# Design review: a minibinder for a bacterial DUF2155 protein

The target is a bacterial protein containing a DUF2155 domain.

Target sequence: MVHQVISVSFLASVLSACQERTEKPHDKLQPSTSHRTTKEKTVIVPPDVIRRWKAVRIAVIDKTRGTENIYVVPIGATFPVPSSALSITVEAFLPAFTMEGATITTSSNELVNPGAKVRISEHGSTVFQGWLFSKFPNTHAVTNPKYGFSLIGVVPASR

The site combines several strands with neighbouring loops, and a helical minibinder of 63 residues lies against it.

Starting binder: MSEILREGARVEEAIEAGDIAEARRLHAEFVEKLEGTYDPKDPDHNEAYTLIQYYEQKLEAAQ

Backbone model:
């Protein structure tokens, strides 16, 4: 009986290498207590995009007052909206937003389909978390009775 | 997969099949369901919002 070692090393390699060693969620399906676990798409922002674009321009519509104000928000920053309880966090910007399976990324560094990933809160409570797109000015997906939000531009990094 | 995201998958399947009339019908149903139930703390609802916008883009380009 000589040598049965080969299969053991292959098993160890499968356990550590082929699967995401980051988490296999041990948690079972969550009970429906307060909110749900979901799968998340991976956002990939190429370094050239990060170097080229520094801020986005967001229009904030106050539906109660019938006003619109435009703010420049640095990418990666949280911006408190003046004279309100709103805060806008811009998590990412993609000049040419595209989806490919479980990945969100950009097809180029040209402004073909600009999209900004944002988290918007009012009094510290999230009222919107997702993407704003500039070439599709429909703001219906934010169903907030007091506010609307639109991506209306992007600011290049200085030369 | 939650019920709202299954609605999005139906739109995507119709777009991939080239059935644009069906995709527009399904997209309208998808929009209506999300707008009636949107919870900004639910990650599935936030993903569904993104899909609504993205499929609207694709349907406009498919004229």
């Amino acid at each position: 009986m000589v040598h049965q070692v080969i299969s053991v090393s292959f098993l160890a390699s499968v356990l550590s290498a082929c699967q995401e060693r980051t988490e296999k969620p041990h948690d079972k399906l969550q009970p429906s207590t307060s909110h749900r676990t979901t799968k998340e798409k991976t956002v990939i922002v190429p370094p050239d995009v990060i170097r080229r674009w520094k801020a986005v321009r967001i229009a904030v519509i106050d539906k109660t007052r019938g006003t619109e104000n435009i703010y420049v928000v640095p990418i990666g920053a949280t911006f408190p909206v003046p004279s309100s309880a709103l805060s806008i966090t811009v998590e990412a910007f993609l000049p040419a937003f595209t989806m490919e399976g479980a990945t969100i990324t950009t097809s180029s560094n040209e402004l073909v389909n600009p999209g900004a990933k944002v988290r918007i809160s009012e009094h510290g409570s999230t009222v919107f978390q997702g993407w704003l797109f500039s070439k599709f000015p429909n703001t219906h997906a934010v169903t907030n009775p007091k506010y609307g939000f639109s991506l209306i531009g992007v600011v290049p990094a200085s030369r | 997969m939650s019920e709202i995201l299954r609605e999005g998958a139906r739109v995507e399947e119709a777009i991939e099949a080239g059935d644009i009339a069906e995709a527009r019908r399904l997209h309208a149903e998808f929009v209506e369901k999300l707008e009636g139930t949107y919870d900004p703390k639910d990650p599935d609802h936030n993903e569904a919002y993104t899909l609504i916008q993205y499929y609207e883009q694709k349907l406009e380009a498919a004229q």

The target's strands include Phe97 to Met99 and a stretch from Ser125 to Phe133, while its loops supply Asn113, Phe136 and Thr139 to Val142. The starting binder meets this surface mainly through helix 3 and the loop before it. All structures and outcomes here are computational predictions, not measurements, and would need experiments to confirm them. Each variant is compared with its parent, the best design at that point.

## P43A

Binder Pro43, early in helix 3, has no lasting contact with the target. Alanine is expected to make little difference, and the parent stays. Ala43 also finds no steady partner, which probably explains the tolerance.

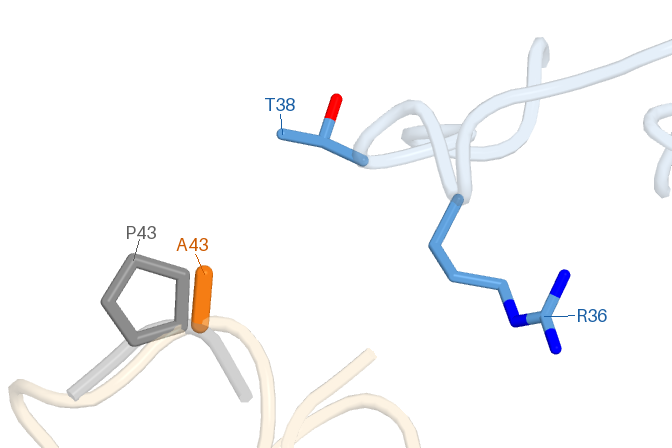
P43A, with the old side chain in gray, the new one in orange, and target Arg36 and Thr38 in blue. Here and below, any dashes link polar atoms that lie close in one sampled model; the text counts only contacts that most of the models share.

## T50S

Binder Thr50, in helix 3, rests against target Met99, Trp131 and Phe133. Serine is expected to hurt greatly, and the variant cannot be placed reliably on the target. Serine retains the hydroxyl but lacks the methyl group, suggesting that this methyl fills an important hydrophobic space.

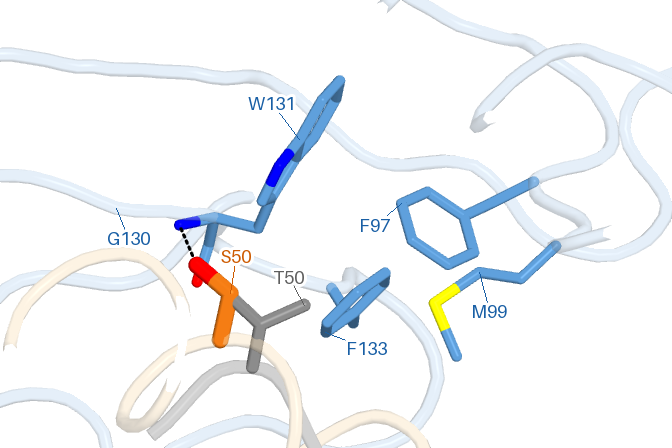
T50S with target Phe97, Met99, Trp131 and Phe133.

## E35H and E60G

Binder Glu35 in helix 2 touches target Thr143, and Glu60 in helix 3 touches target Phe136. The pair is expected to be roughly neutral and is not kept. His35 meets target Val142, while Gly60 has no stable contact. Either the original contacts matter little or the substitutions offset each other.

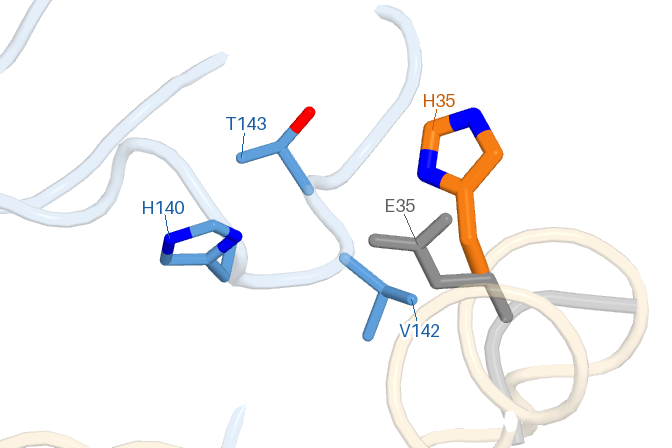
E35H with target His140, Val142 and Thr143.

## E47R and Y49N

In helix 3, binder Glu47 grazes target Lys39 and Lys41, while Tyr49 lies against target Phe128, Ala141 and Val142. Replacing both is expected to hurt severely, and no dependable binding arrangement emerges. Arginine may repel the lysines, and asparagine gives up the aromatic surface, but their effects cannot be separated.

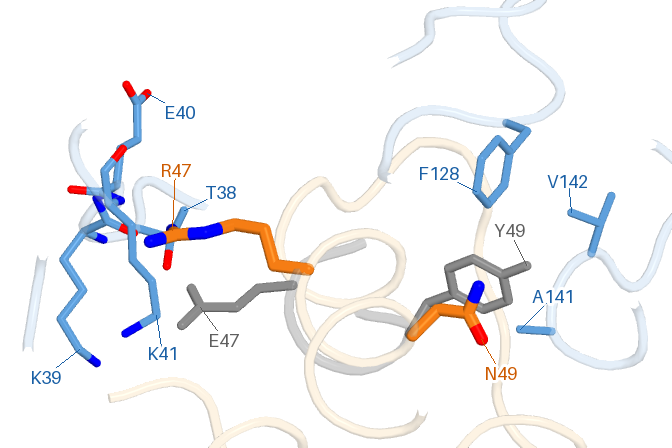
E47R and Y49N overlaid on the parent's pose, with target Lys39, Lys41, Phe128, Ala141 and Val142.

## N46S

Binder Asn46, in helix 3, sits against target Gln129. Serine is expected to help, and this variant becomes the parent. Ser46 keeps the contact and adds a hydrogen bond to the Gln129 backbone. The backbone of binder Pro40 also bonds to Gln129, although binder Tyr49 loses target Ala141. The shorter side chain probably lets this end of the helix settle against the strand.

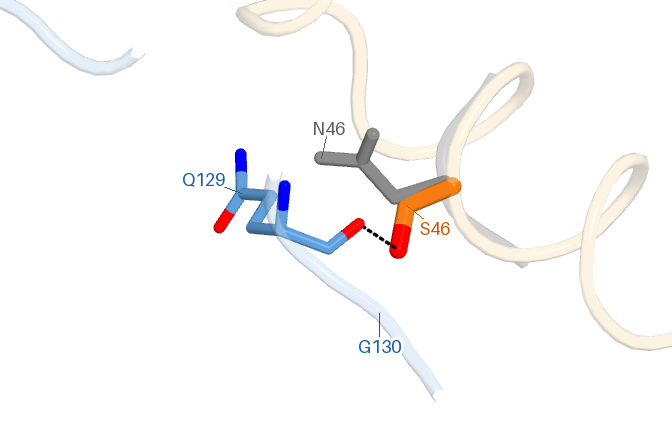
N46S with target Gln129 and Gly130.

## Y54W

Binder Tyr54, in helix 3, covers target Phe97, Thr98 and Met99 and hydrogen-bonds to the Met99 backbone. Tryptophan, expected to help, is carried forward. Trp54 covers the same residues without that bond, and binder Tyr38 gains contact with target Val142. A broader ring seems to be worth more here than the hydroxyl.

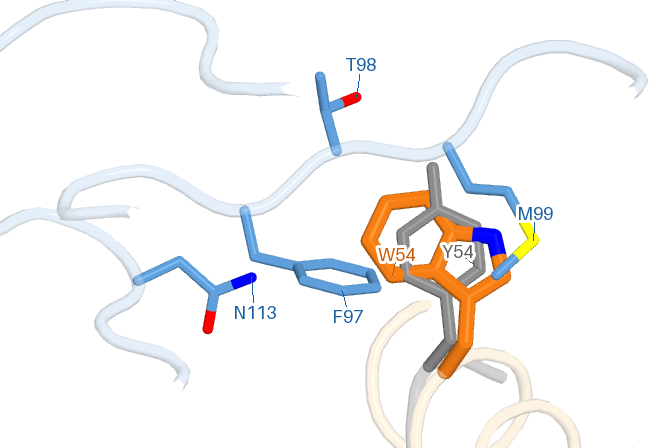
Y54W with target Phe97, Thr98, Met99 and Asn113.

## Y49D and I52V

Binder Tyr49 now touches target Phe128 and Val142, while binder Ile52, a helical turn away, has no steady partner. Together the substitutions are expected to help greatly, and both enter the parent.

Asp49 lies against target His140 and hydrogen-bonds to it and to the Ala141 backbone. Binder Val52 and Leu34 meet target Ala141, and binder Gln53 gains hydrogen bonds to target Thr139 and His140. A compact carboxylate plausibly anchors this loop while small hydrophobic contacts form around it, though this variant alone cannot divide the credit.

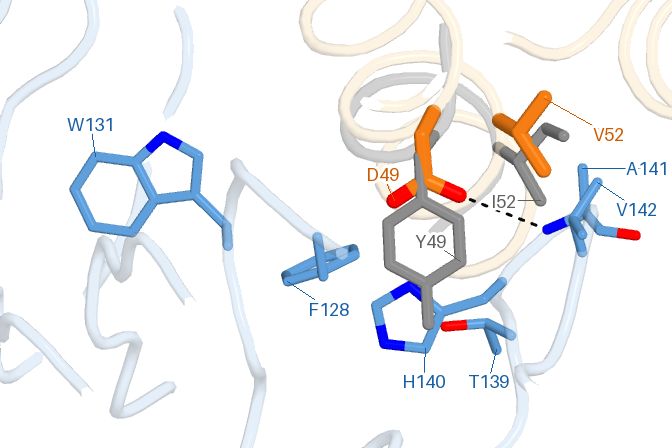
Y49D and I52V with target Phe128, Thr139, His140, Ala141 and Val142.

## K41L and S46M

Binder Lys41, in the loop before helix 3, hydrogen-bonds to target Ser125 and, through its backbone, to Gln129. Binder Ser46 bonds to the Gln129 backbone. This pair of substitutions is expected to hurt and is dropped. The binder shifts, leaving Leu41 against target Thr126 and Met46 against Gln129 without those bonds. Nonpolar contact seems a poor replacement for polar pairing along this strand.

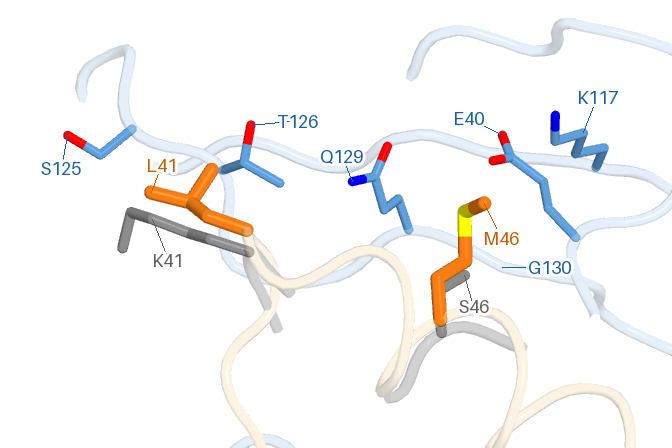
K41L and S46M with target Ser125, Thr126 and Gln129.

## L51V

Binder Leu51, in helix 3, leans on target Met99. Shortening it to valine is expected to hurt. Val51 still touches Met99, so the contacts do not explain the result. Valine's lower preference for helices is one possible cause.

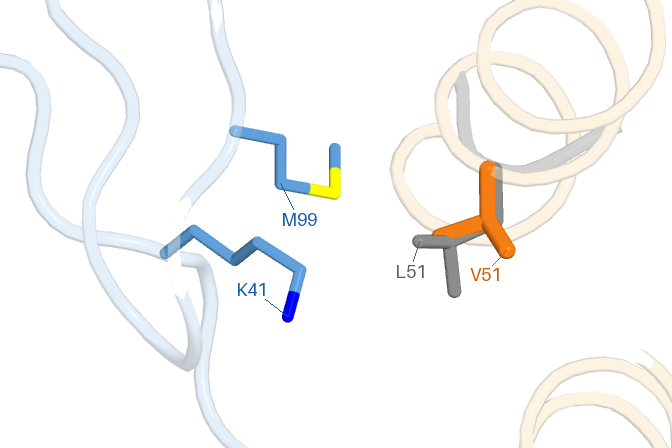
L51V with target Lys41 and Met99.

## P40A and E60Q

Binder Pro40, in the loop, rests on target Val127 and bonds through its backbone to Gln129, while binder Glu60 only brushes target Phe136. The combination is expected to hurt badly. In a shifted pose, Ala40 merely grazes target Thr143, Gln60 has no steady partner, and helix 2 loses contacts with target Ala141 and Val142. Losing proline's rigidity is a plausible cause, although P40A is not tested alone.

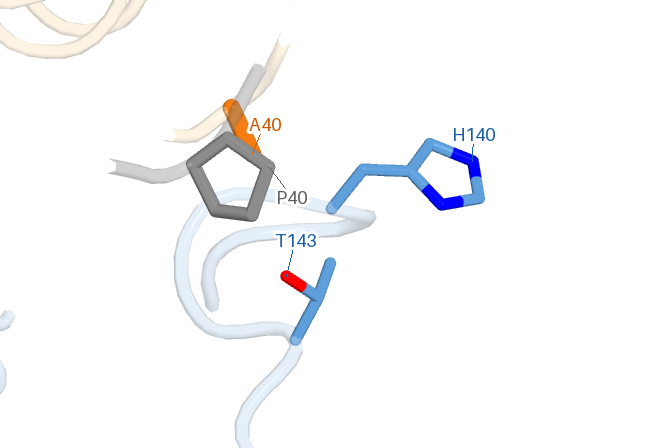
P40A with target His140 and Thr143, the parent overlaid on the new pose.

## K41F and E60Y

The parent's Lys41 bonds to target Ser125 and Gln129, and its Glu60 skims target Phe136. Aromatic residues at both positions are expected to hurt. Phe41 meets target Thr126 and Tyr60 rests on Phe136, but the binder moves and loses the hydrogen bonds from its positions 40 and 41. The added ring contacts apparently cannot compensate.

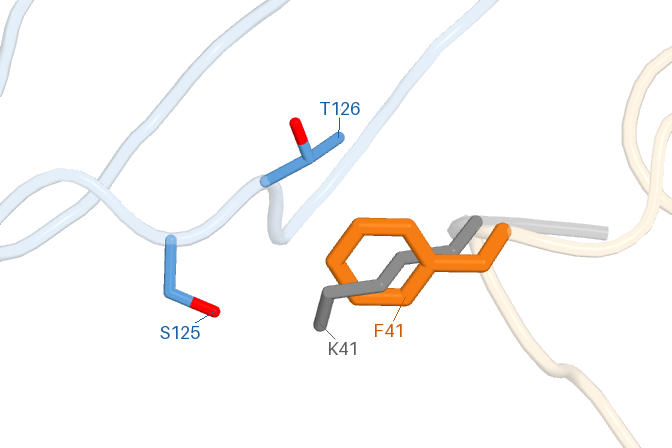
K41F with target Ser125 and Thr126, the parent overlaid on the new pose.

## D49F and W54F

Binder Asp49 bonds to target His140 and Ala141, and Trp54 spans target Phe97 to Met99. With phenylalanine at both, the change is expected to hurt greatly. The pose shifts, and Phe49 touches target Phe128, Thr139, His140 and Thr143 without hydrogen bonds. Phe54 misses target Thr98, while binder Val31, Leu34 and Val52 all leave Ala141. Both the lost polar anchor and the smaller ring may contribute.

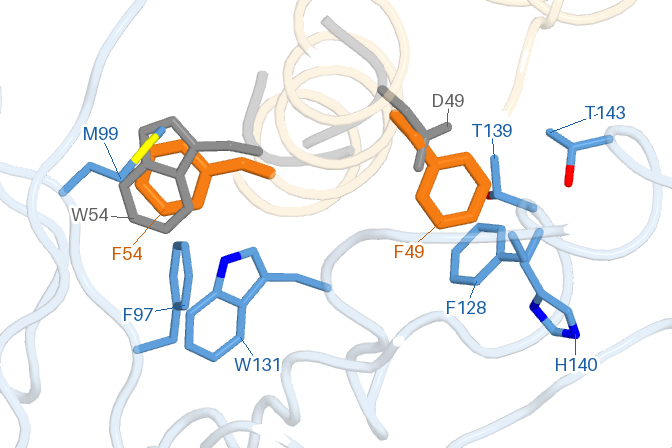
D49F and W54F with target Phe97, Met99, Phe128, Thr139 and His140.

## D49Q

This variant changes only binder Asp49, the partner of target His140 and Ala141. Glutamine is expected to hurt severely. Gln49 touches target Phe128 and Ala141 but makes neither of aspartate's hydrogen bonds, and binder Val31 and Leu34 lose Ala141. Polarity alone appears insufficient, so aspartate's length, charge or both probably matter.

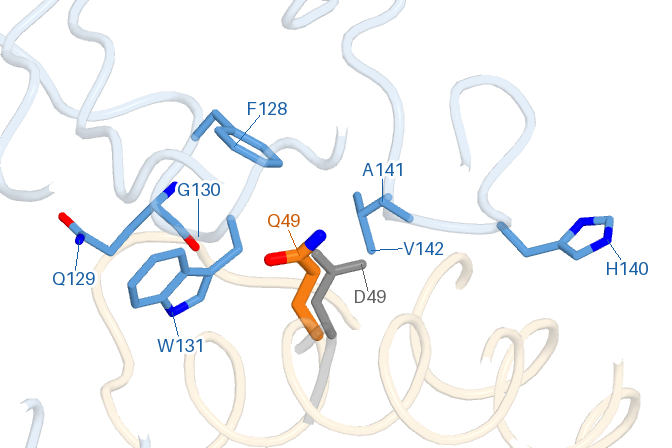
D49Q with target Phe128, His140 and Ala141.

## D49G

Glycine removes the binder side chain that bonds to target His140 and the Ala141 backbone. The removal is expected to hurt. Gly49 scarcely reaches Ala141, the binder shifts, and the helix 2 contacts rearrange. The penalty is smaller than for glutamine, perhaps because a gap is easier to accommodate than an ill-fitting side chain.

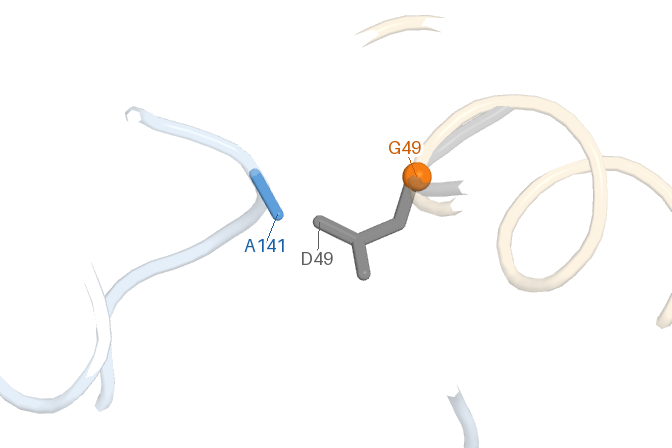
D49G with target Ala141, the parent overlaid on the new pose.

## Q57F

Binder Gln57, in helix 3, hydrogen-bonds to target Asn113 and lies against Phe136. Phenylalanine here is expected to hurt. Phe57 touches both residues but cannot form the bond, and binder Gln53 loses its bond to target Thr139. These polar losses seem to outweigh new contacts from binder Thr50 to target Phe97 and Phe133.

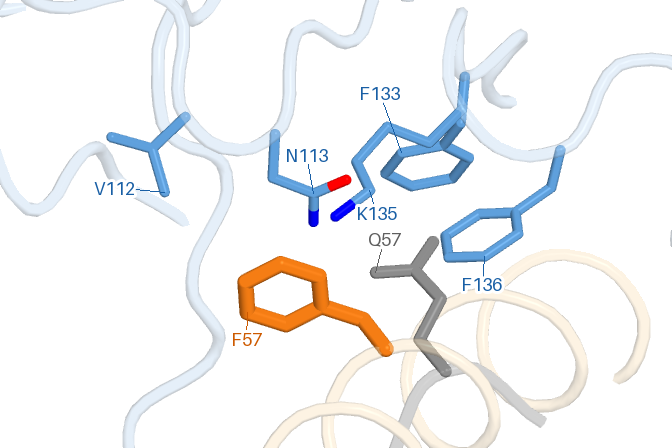
Q57F with target Asn113, Phe133 and Phe136.

## W54H

Binder Trp54 lies across target Phe97, Thr98 and Met99. Exchanging it for histidine is expected to hurt, so the parent stands. His54 reaches only Met99, probably because its smaller, more polar ring cannot cover the patch.

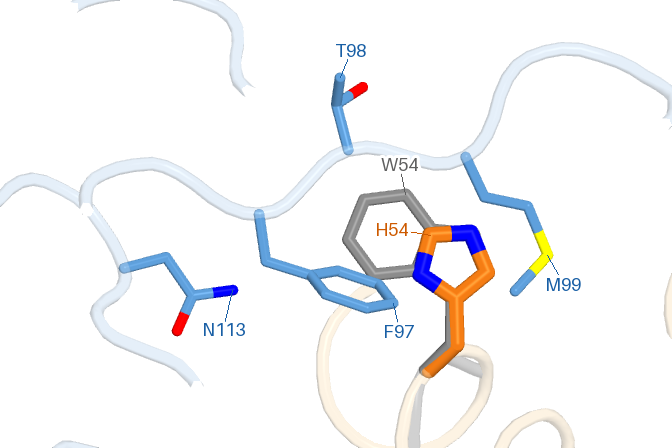
W54H with target Phe97, Thr98 and Met99.

## The resulting design

The best design carries N46S, Y49D, I52V and Y54W. It is predicted to be a far better binder than the starting design, and its interface is modelled with confidence.

Final binder: MSEILREGARVEEAIEAGDIAEARRLHAEFVEKLEGTYDPKDPDHSEADTLVQWYEQKLEAAQ

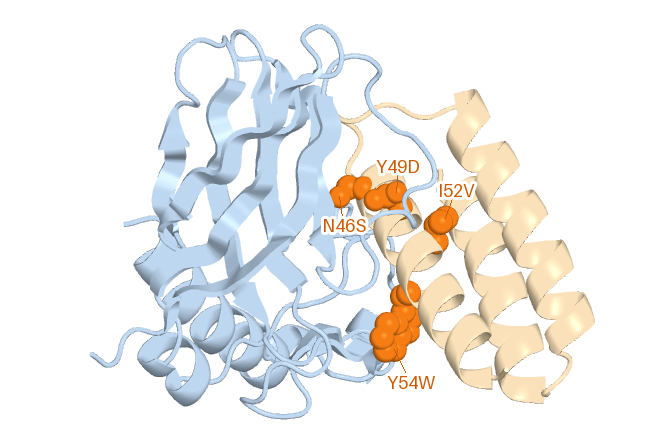
The final complex, with the target in pale blue, the binder in pale orange and the substituted side chains as orange spheres.

## What the predictions favor

Helix 3 carries most of the interface. The predictions favor a large aromatic residue at binder position 54 to cover target Phe97 to Met99, with tryptophan ahead of tyrosine and histidine. Beside it they favor binder Thr50 and Leu51, where even modest trimming is expected to weaken binding.

At the target loop around His140 and Ala141, they favor a short hydrogen-bond acceptor, binder Asp49, over glutamine or glycine. Binder Gln53 adds hydrogen bonds there, while Val31, Leu34 and Val52 supply hydrophobic contact, although the separate value of Val52 is untested.

Along the target strand from Ser125 to Gln129, they favor the binder's small polar Ser46 and its intact Pro40 and Lys41. Facing target Asn113, they favor keeping binder Gln57. Binder position 43 tolerates alanine, and positions 35 and 60 tolerate a joint change in the starting design. The main thing to avoid is trading the hydrogen bonds at binder positions 41, 46, 49 and 57 for hydrophobic bulk, since every variant that does so is predicted to bind less well.